Side-chain swaps in a minibinder against a Paenibacillus protein

The target is a phospholipase C/D domain-containing protein from Paenibacillus.

Target sequence: MNHSKEVTHFVERESTGRRRINYWRFVEKYKERIREPFYSGYLCHLLSDDLWSEDTYFQKVRSLSAEERSEALNMSYRDFRRLNGVLIARYGLQRNPHPIPEVIMDEISAESVASLLDDLDKDFDYDETAAHEPLEFLRHDEVFHYIKASVNRCMAFLLEHVMEPKIGELRPAASPNPAADCSGCGKPSD

Starting binder sequence: MRFSLIFFLLLAGADSFYIEKLDDDDDDEGIYINYNDEENTQTTTIVDRDDKGEKYALTFYYRL

Computed backbone of the complex, before any changes:
């Protein structure tokens, strides 16, 4: 059974009456697992979705009528299809070939996660003709800016609140760790 | 494409990930993908700068 977007995105009503994503509630609820790649990725999705909603999309639609907002949404979905090839090429994105790990969350099922990742995978079968079409509502520069801002926000948050103890460690992929520290003796050995 | 899911796409199947501070002489901003055929592994690295201008790399590690 699919959960609502309010549940899956930790949405709460602020004192102003506006609904906002409370990614801190996610961090607190899953704090023992937050360093696992799946939970860190989910956190980054929440941070990125909050940024899109508040700093990019809302700024474009806040002065529009309800009818104009409805049309802006339709234009945005067409623009998303036009952007798929552009973004894949620009950022060297690749399909995710990896199996989904066991999902242990109240807010989303493993089936829902798999469906979401399958939808993303289908975007890699983009229409090359669409990739050359002009955008209707979005601009390329504001999408590129959003992606950079999202990466920056996610990295800053992870560094400060999730992975701070390991920020200075350098490890190439698949490299062994440096020499182990020997316990308790006055003359450690390999 | 739902842009807010890029990190989730990168992390959902990763075995581990790391954040490293880089010097200005290190790799430029961008996304880097490396395969190690001998170990059957892949890394994906995002290099970017934070609000203070410091360069960082976020590396995702995958066992293929």
């Amino acid at each position: 059974m699919n959960h609502s977007k309010e549940v899956t995105h930790f949405v709460e009503r602020e004192s102003t009456g506006r609904r906002r994503i409370n990614y801190w509630r996610f961090v607190e609820k899953y704090k023992e697992r937050i360093r696992e790649p799946f939970y860190s990725g989910y956190l980054c999705h929440l941070l990125s979705d909050d940024l899109w909603s508040e700093d990019t999309y809302f700024q474009k639609v806040r002065s529009l009528s309800a009818e104009e907002r409805s049309e802006a949404l339709n234009m945005s979905y067409r623009d998303f299809r036009r952007l798929n090839g552009v973004l894949i090429a620009r950022y060297g994105l690749q399909r995710n070939p990896h199996p989904i790990p066991e999902v242990i969350m109240d807010e989303i099922s493993a089936e829902s996660v798999a469906s979401l990742l399958d939808d993303l995978d289908k975007d890699f079968d983009y229409d090359e003709t669409a990739a050359h079409e002009p955008l209707e509502f979005l601009r390329h520069d504001e999408v590129f800016h959003y992606i950079k801002a999202s990466v920056n926000r996610c990295m800053a948050f992870l560094l400060e609140h999730v992975m701070e103890p390991k920020i200075g460690e350098l490890r190439p992929a698949a490299s062994p760790n440096p020499a182990a520290d020997c316990s308790g003796c006055g003359k450690p050995s390999d | 494409m739902r842009f807010s899911l890029i990190f989730f796409l990168l992390l959902a199947g990763a075995d581990s990930f790391y954040i490293e501070k880089l010097d200005d002489d290190d790799d430029d901003e961008g996304i880097y993908i490396n395969y190690n055929d001998e170990e059957n592994t892949q890394t994906t690295t995002i290099v970017d700068r934070d609000d203070k201008g410091e360069k960082y790399a976020l590396t995702f590690y995958y066992r293929l």

All structures and outcomes here are computational predictions, not measurements.

1. Q: Compared with the starting baseline, does swapping binder aspartate 48 to phenylalanine improve binding? A: No, predicted binding is on a par, and the baseline stays. This strand position gives up a salt bridge to target Lys148, keeps its contact with Val151 and reaches Met155. The added hydrophobic packing may roughly offset the lost charge pair.

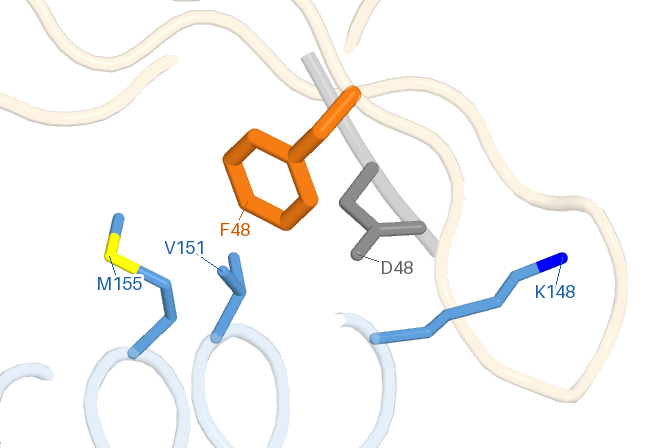
Aspartate 48 to phenylalanine, with the old side chain gray, the new one orange, and target Lys148, Val151 and Met155 blue. Dashes in these pictures mark polar contacts in a single prediction; some don't hold up in repeat predictions, and the text doesn't count them.

2. Q: What does binder leucine 11 to phenylalanine do to affinity? A: It raises predicted affinity, and this mutant becomes the baseline. From the binder's helix, Leu11 rests against target Pro37, Ser40 and Gly41. Phe11 keeps these neighbors and adds target Cys44 and Leu158, suggesting that the larger ring better fills a hydrophobic space between target helices.

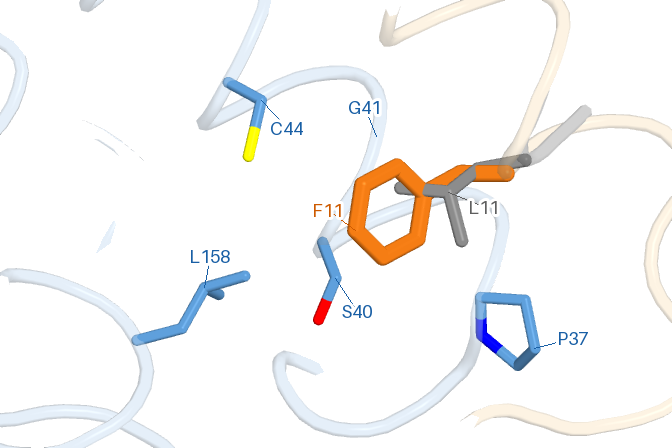
Leucine 11 to phenylalanine, beside target Pro37, Ser40, Gly41, Cys44 and Leu158.

3. Q: How does binder glutamate 20 to threonine rate as a modification? A: Beneficial, the prediction says, and it is carried forward. Glu20, on the first strand, has no stable partner, whereas Thr20 lies against target Glu169 in a shifted pose. Removing a negative charge may ease the approach to that acidic residue, and threonine generally suits strands.

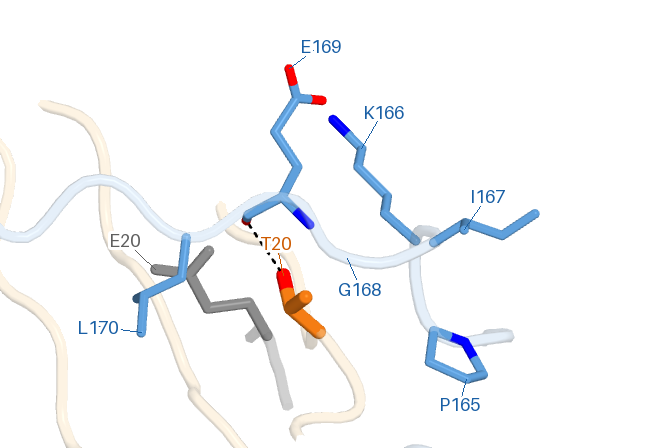
Glutamate 20 to threonine, with the target stretch from Pro165 to Leu170.

4. Q: Would binder phenylalanine 3 to tyrosine hurt the grip on the target? A: Yes, it is predicted to weaken binding, so Phe3 stays. The pose changes, and this helix residue leaves target Tyr146, Ile147 and Ser150 for Phe80, Leu83, Leu87 and Val143. Those nonpolar side chains offer a hydroxyl no hydrogen bond, which may explain the loss.

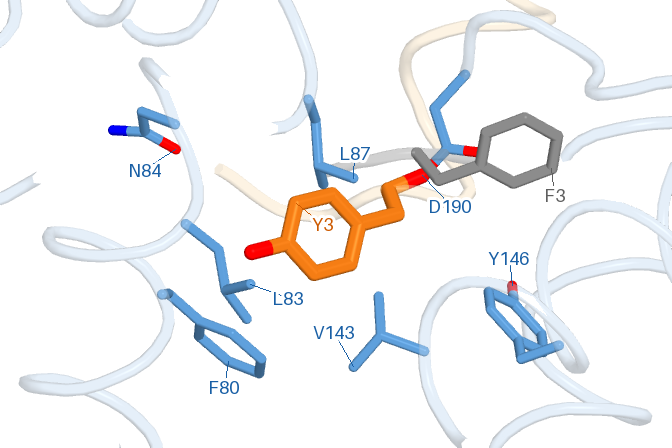
Phenylalanine 3 to tyrosine, near target Phe80, Leu83, Leu87, Val143 and Tyr146.

5. Q: Does binder phenylalanine 11 to tyrosine bring stronger binding than the baseline? A: No, predicted binding weakens sharply, and the swap is dropped. The ring still meets target Gly41, Cys44 and Leu158 but loses Ser40. The binder shifts, and its Phe3 leaves target Ile147 and Ser150. The site around position 11 probably has little room for a buried hydroxyl.

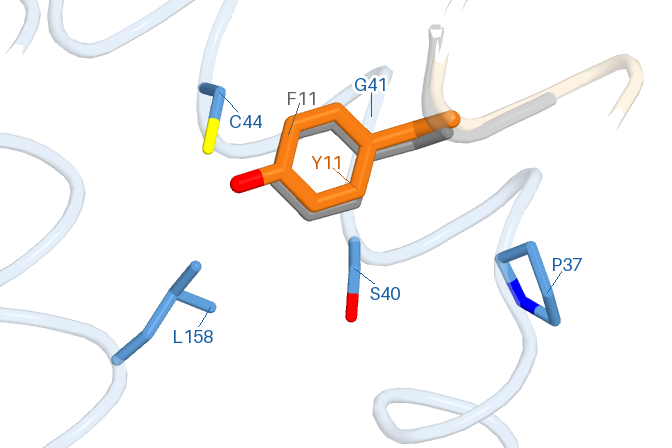
Phenylalanine 11 to tyrosine, with target Pro37, Ser40, Gly41, Cys44 and Leu158.

6. Q: Does pairing binder glutamine 42 to tyrosine with tyrosine 62 to glycine improve on the baseline? A: No, computed binding declines steeply, and neither is kept. Both lie on strands. Gln42 grazes target His98, and Tyr42 only grazes that residue and Asn96. Gly62 loses the packing that Tyr62 makes against target His98, and glycine may also loosen the strand, but this mutant cannot separate the two effects.

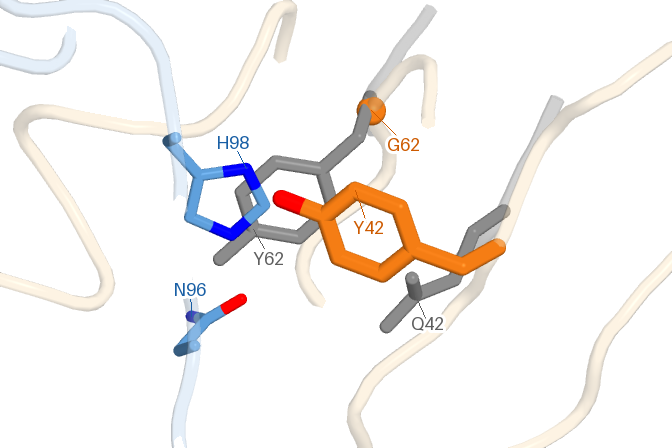
Glutamine 42 to tyrosine and tyrosine 62 to glycine, with target Asn96 and His98.

7. Q: What does binder tyrosine 62 to phenylalanine do to affinity? A: It greatly lowers predicted affinity, so Tyr62 remains. Only a hydroxyl is removed, yet the ring loses target His98, finds no lasting replacement, and the pose moves. The hydroxyl may help seat the ring beside this polar loop, although no baseline hydrogen bond to the target accounts for so large an effect.

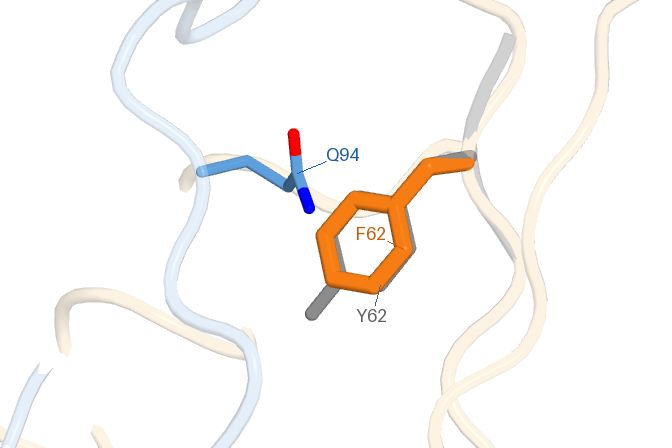
Tyrosine 62 to phenylalanine near target Gln94, with the old binder laid onto the new pose.

8. Q: How does a binder combining phenylalanine 11 to methionine, phenylalanine 17 to methionine, alanine 57 to serine and leucine 64 to lysine rate? A: The set is predicted to be very harmful and is discarded. Met11 fails to reach target Leu158, while Met17 retains target Pro37, Ser40 and Met163. Ser57 newly brushes target Met155, and terminal Lys64 only skims target His98, where leucine sits snugly. Trading rigid rings for flexible chains may be costly, but no single swap can be blamed.

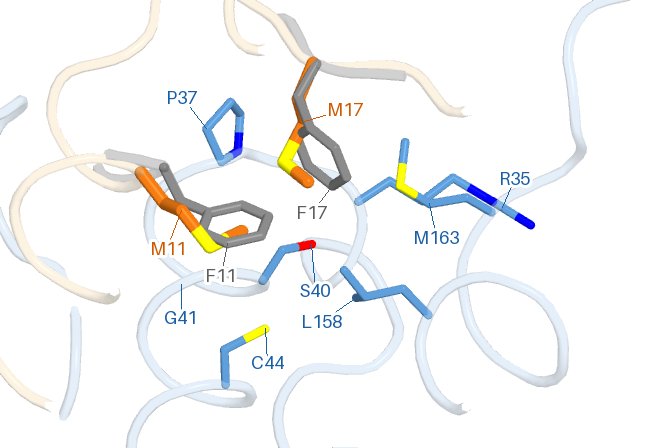
Phenylalanine 11 to methionine and phenylalanine 17 to methionine, near target Pro37, Ser40, Cys44, Leu158 and Met163.

9. Q: Would binder isoleucine 6 to phenylalanine, glycine 13 to glutamine, aspartate 27 to lysine and glutamine 42 to glutamate together hurt the grip? A: No, they improve the modelled grip and form the new baseline. On the helix, Phe6 keeps target Leu93 and Leu120 and adds Phe124. Where glycine hardly meets the target, Gln13 hydrogen-bonds to target Arg95 and the His98 backbone. Glu42 also hydrogen-bonds to target His98, while Lys27, in a loop, has no steady partner. Fuller packing and new polar bonds could both contribute.

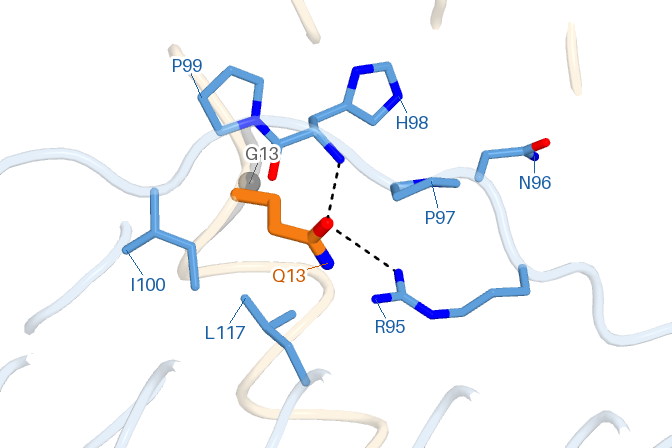
Glycine 13 to glutamine, with the target loop from Arg95 to Ile100.

10. Q: Do binder arginine 2 to leucine, phenylalanine 3 to valine, leucine 9 to tryptophan and aspartate 50 to threonine bring stronger binding than the baseline? A: No, predicted binding weakens, and none is kept. Leu2 trades arginine's like-charge neighbor, target Lys5, for a patch including Ile88 and Phe124. Trp9 hydrogen-bonds to the backbone of target Gln94 but loses Leu116, and the Thr50 backbone bonds to target Asn152. Val3 moves from target Tyr146, Ile147, Ser150 and Val151 to the patch around Leu83. Lost packing in the shifted pose may outweigh the gains, though the swaps cannot be judged separately.

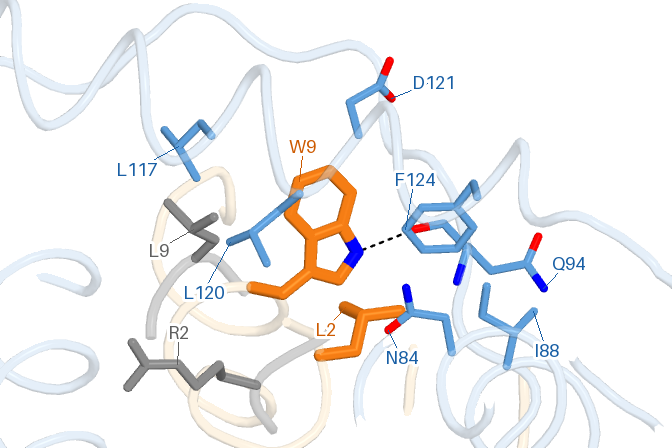
Leucine 9 to tryptophan and arginine 2 to leucine, near target Ile88, Gln94, Leu117, Leu120 and Phe124.

11. Q: Against the baseline, does binder arginine 2 to alanine with alanine 12 to lysine improve binding? A: No, predicted binding falls a long way, and the baseline stands. Beforehand, Arg2 lies near target Lys5 and Ala12 sits against target Phe38. The mutant cannot be placed reliably, so its contacts are unknown. A long, charged lysine might fit poorly beside that ring, but this is conjecture.

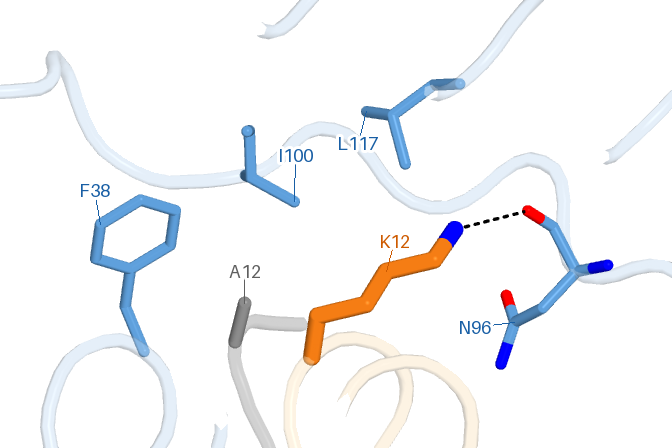
Alanine 12 to lysine, with target Phe38, Asn96, Ile100 and Leu117.

12. Q: What do binder aspartate 23 to lysine and aspartate 50 to asparagine do to affinity? A: They raise computed affinity, and both join the baseline. Before and after, loop position 23 has no stable target contact and strand position 50 only brushes target Asn152. The binder becomes less negative, but the contacts do not explain the gain.

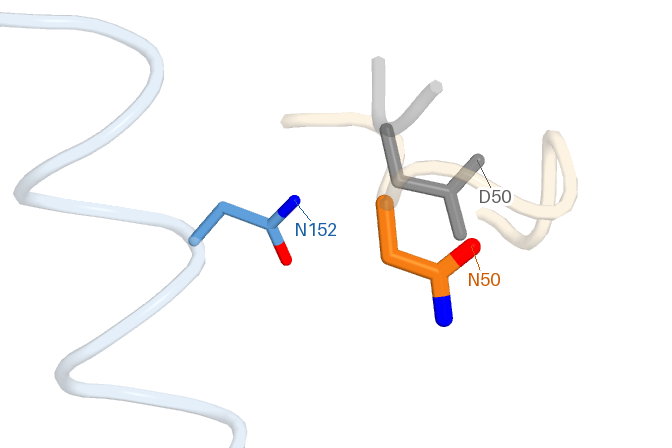
Aspartate 50 to asparagine, beside target Asn152.

13. Q: How does binder arginine 2 to isoleucine rate as a modification? A: Neutral, by prediction, so Arg2 stays. Arginine now just grazes target Asp123, whereas Ile2 nestles among target Asn84, Leu87, Ile88, Asp123 and Phe124. Meanwhile, binder Ser4 loses its hydrogen bonds to target His45 and Asp49, which may cancel the benefit.

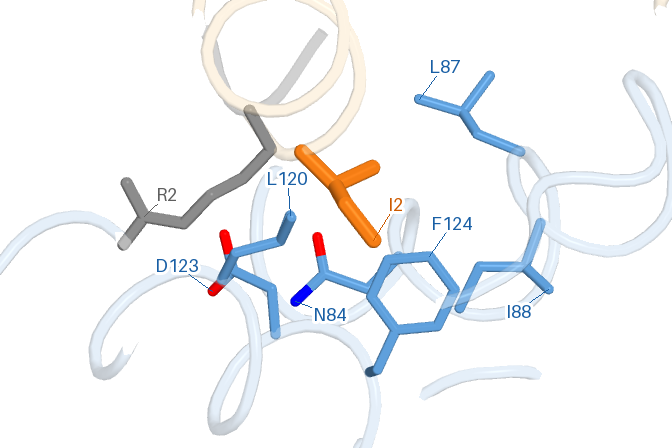
Arginine 2 to isoleucine, near target Asn84, Leu87, Ile88, Asp123 and Phe124.

14. Q: Would returning binder glutamine 13 to glycine hurt the grip? A: No, binding is expected to hold steady, and the baseline keeps Gln13. Glycine gives up the hydrogen bond to the target His98 backbone and close packing with Ile100, while binder Tyr62 gains a hydrogen bond to target Asn96. Either that compensates, or Gln13 contributes little to the gain in mutant 9.

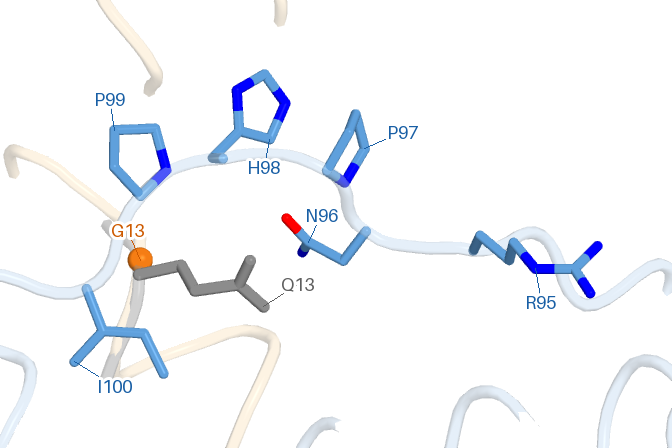
Glutamine 13 to glycine, alongside target residues Arg95 to Ile100.

15. Q: Does binder lysine 21 to leucine bring stronger binding than the baseline? A: No, predicted binding roughly matches it, and Lys21 stays. Leu21 preserves the strand's backbone hydrogen bond with target Lys166, adds one with Gly168 and lies against Pro165 and Ile167. Losses elsewhere may balance this, as binder Phe7 leaves target Val151 and binder Tyr56 leaves target Leu159.

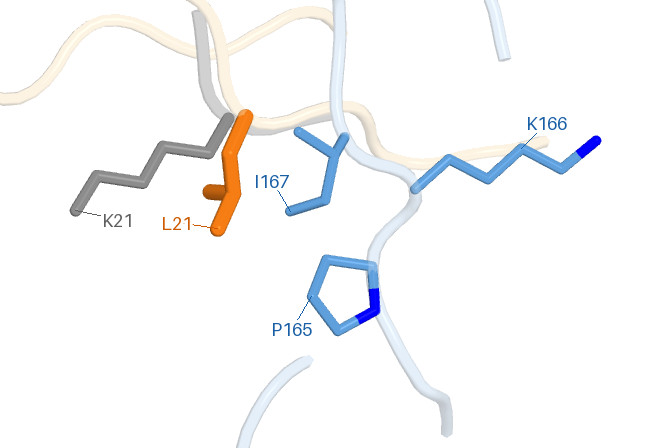
Lysine 21 to leucine, with target Pro165, Lys166 and Ile167.

The best design overall is mutant 12, predicted to bind far better than the start, with a confidently modelled interface. Its accumulated swaps give it Phe6, Phe11, Gln13, Thr20, Lys23, Lys27, Glu42 and Asn50.

Final binder sequence: MRFSLFFFLLFAQADSFYITKLKDDDKDEGIYINYNDEENTETTTIVDRNDKGEKYALTFYYRL

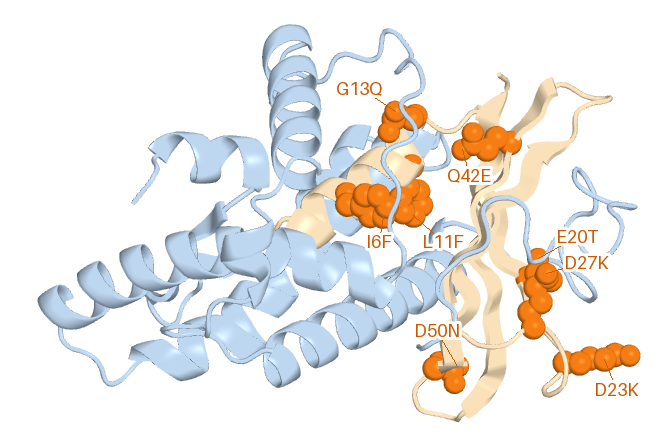
The whole final complex, with the target pale blue, the binder pale orange and side chains that differ from the start as orange spheres.

For this target, the predictions favor a binder helix with a broad hydrophobic face. Binder Phe3 and Phe7 cover the target helix from Ile147 to Cys154, Phe8 meets target Phe38 and Tyr42, and Leu5, Phe6 and Leu9 line the target from Leu116 to Phe124. At binder position 11, phenylalanine outperforms both leucine and tyrosine. Within this face, small polar Ser4 supplies hydrogen bonds to target His45 and Asp49.

On the binder's strands, the predictions favor threonine over glutamate at 20 and tyrosine at 62, beside target His98. Hydrophobic Phe17 and Ile19 cover target Met163, and the backbone at binder positions 19 and 21 pairs with target Lys166. The less acidic combination of Lys23 and Asn50 is favored as a pair.

The predictions argue against adding a hydroxyl to binder Phe3 or Phe11, or removing it from Tyr62. Valine at 3, methionine at 11 and lysine at 12 are suspect, though seen only alongside other swaps. Hydrophobic replacements at 2, 21 and 48 make new contacts with no predicted gain, so a swap is best judged by its effect on the whole interface.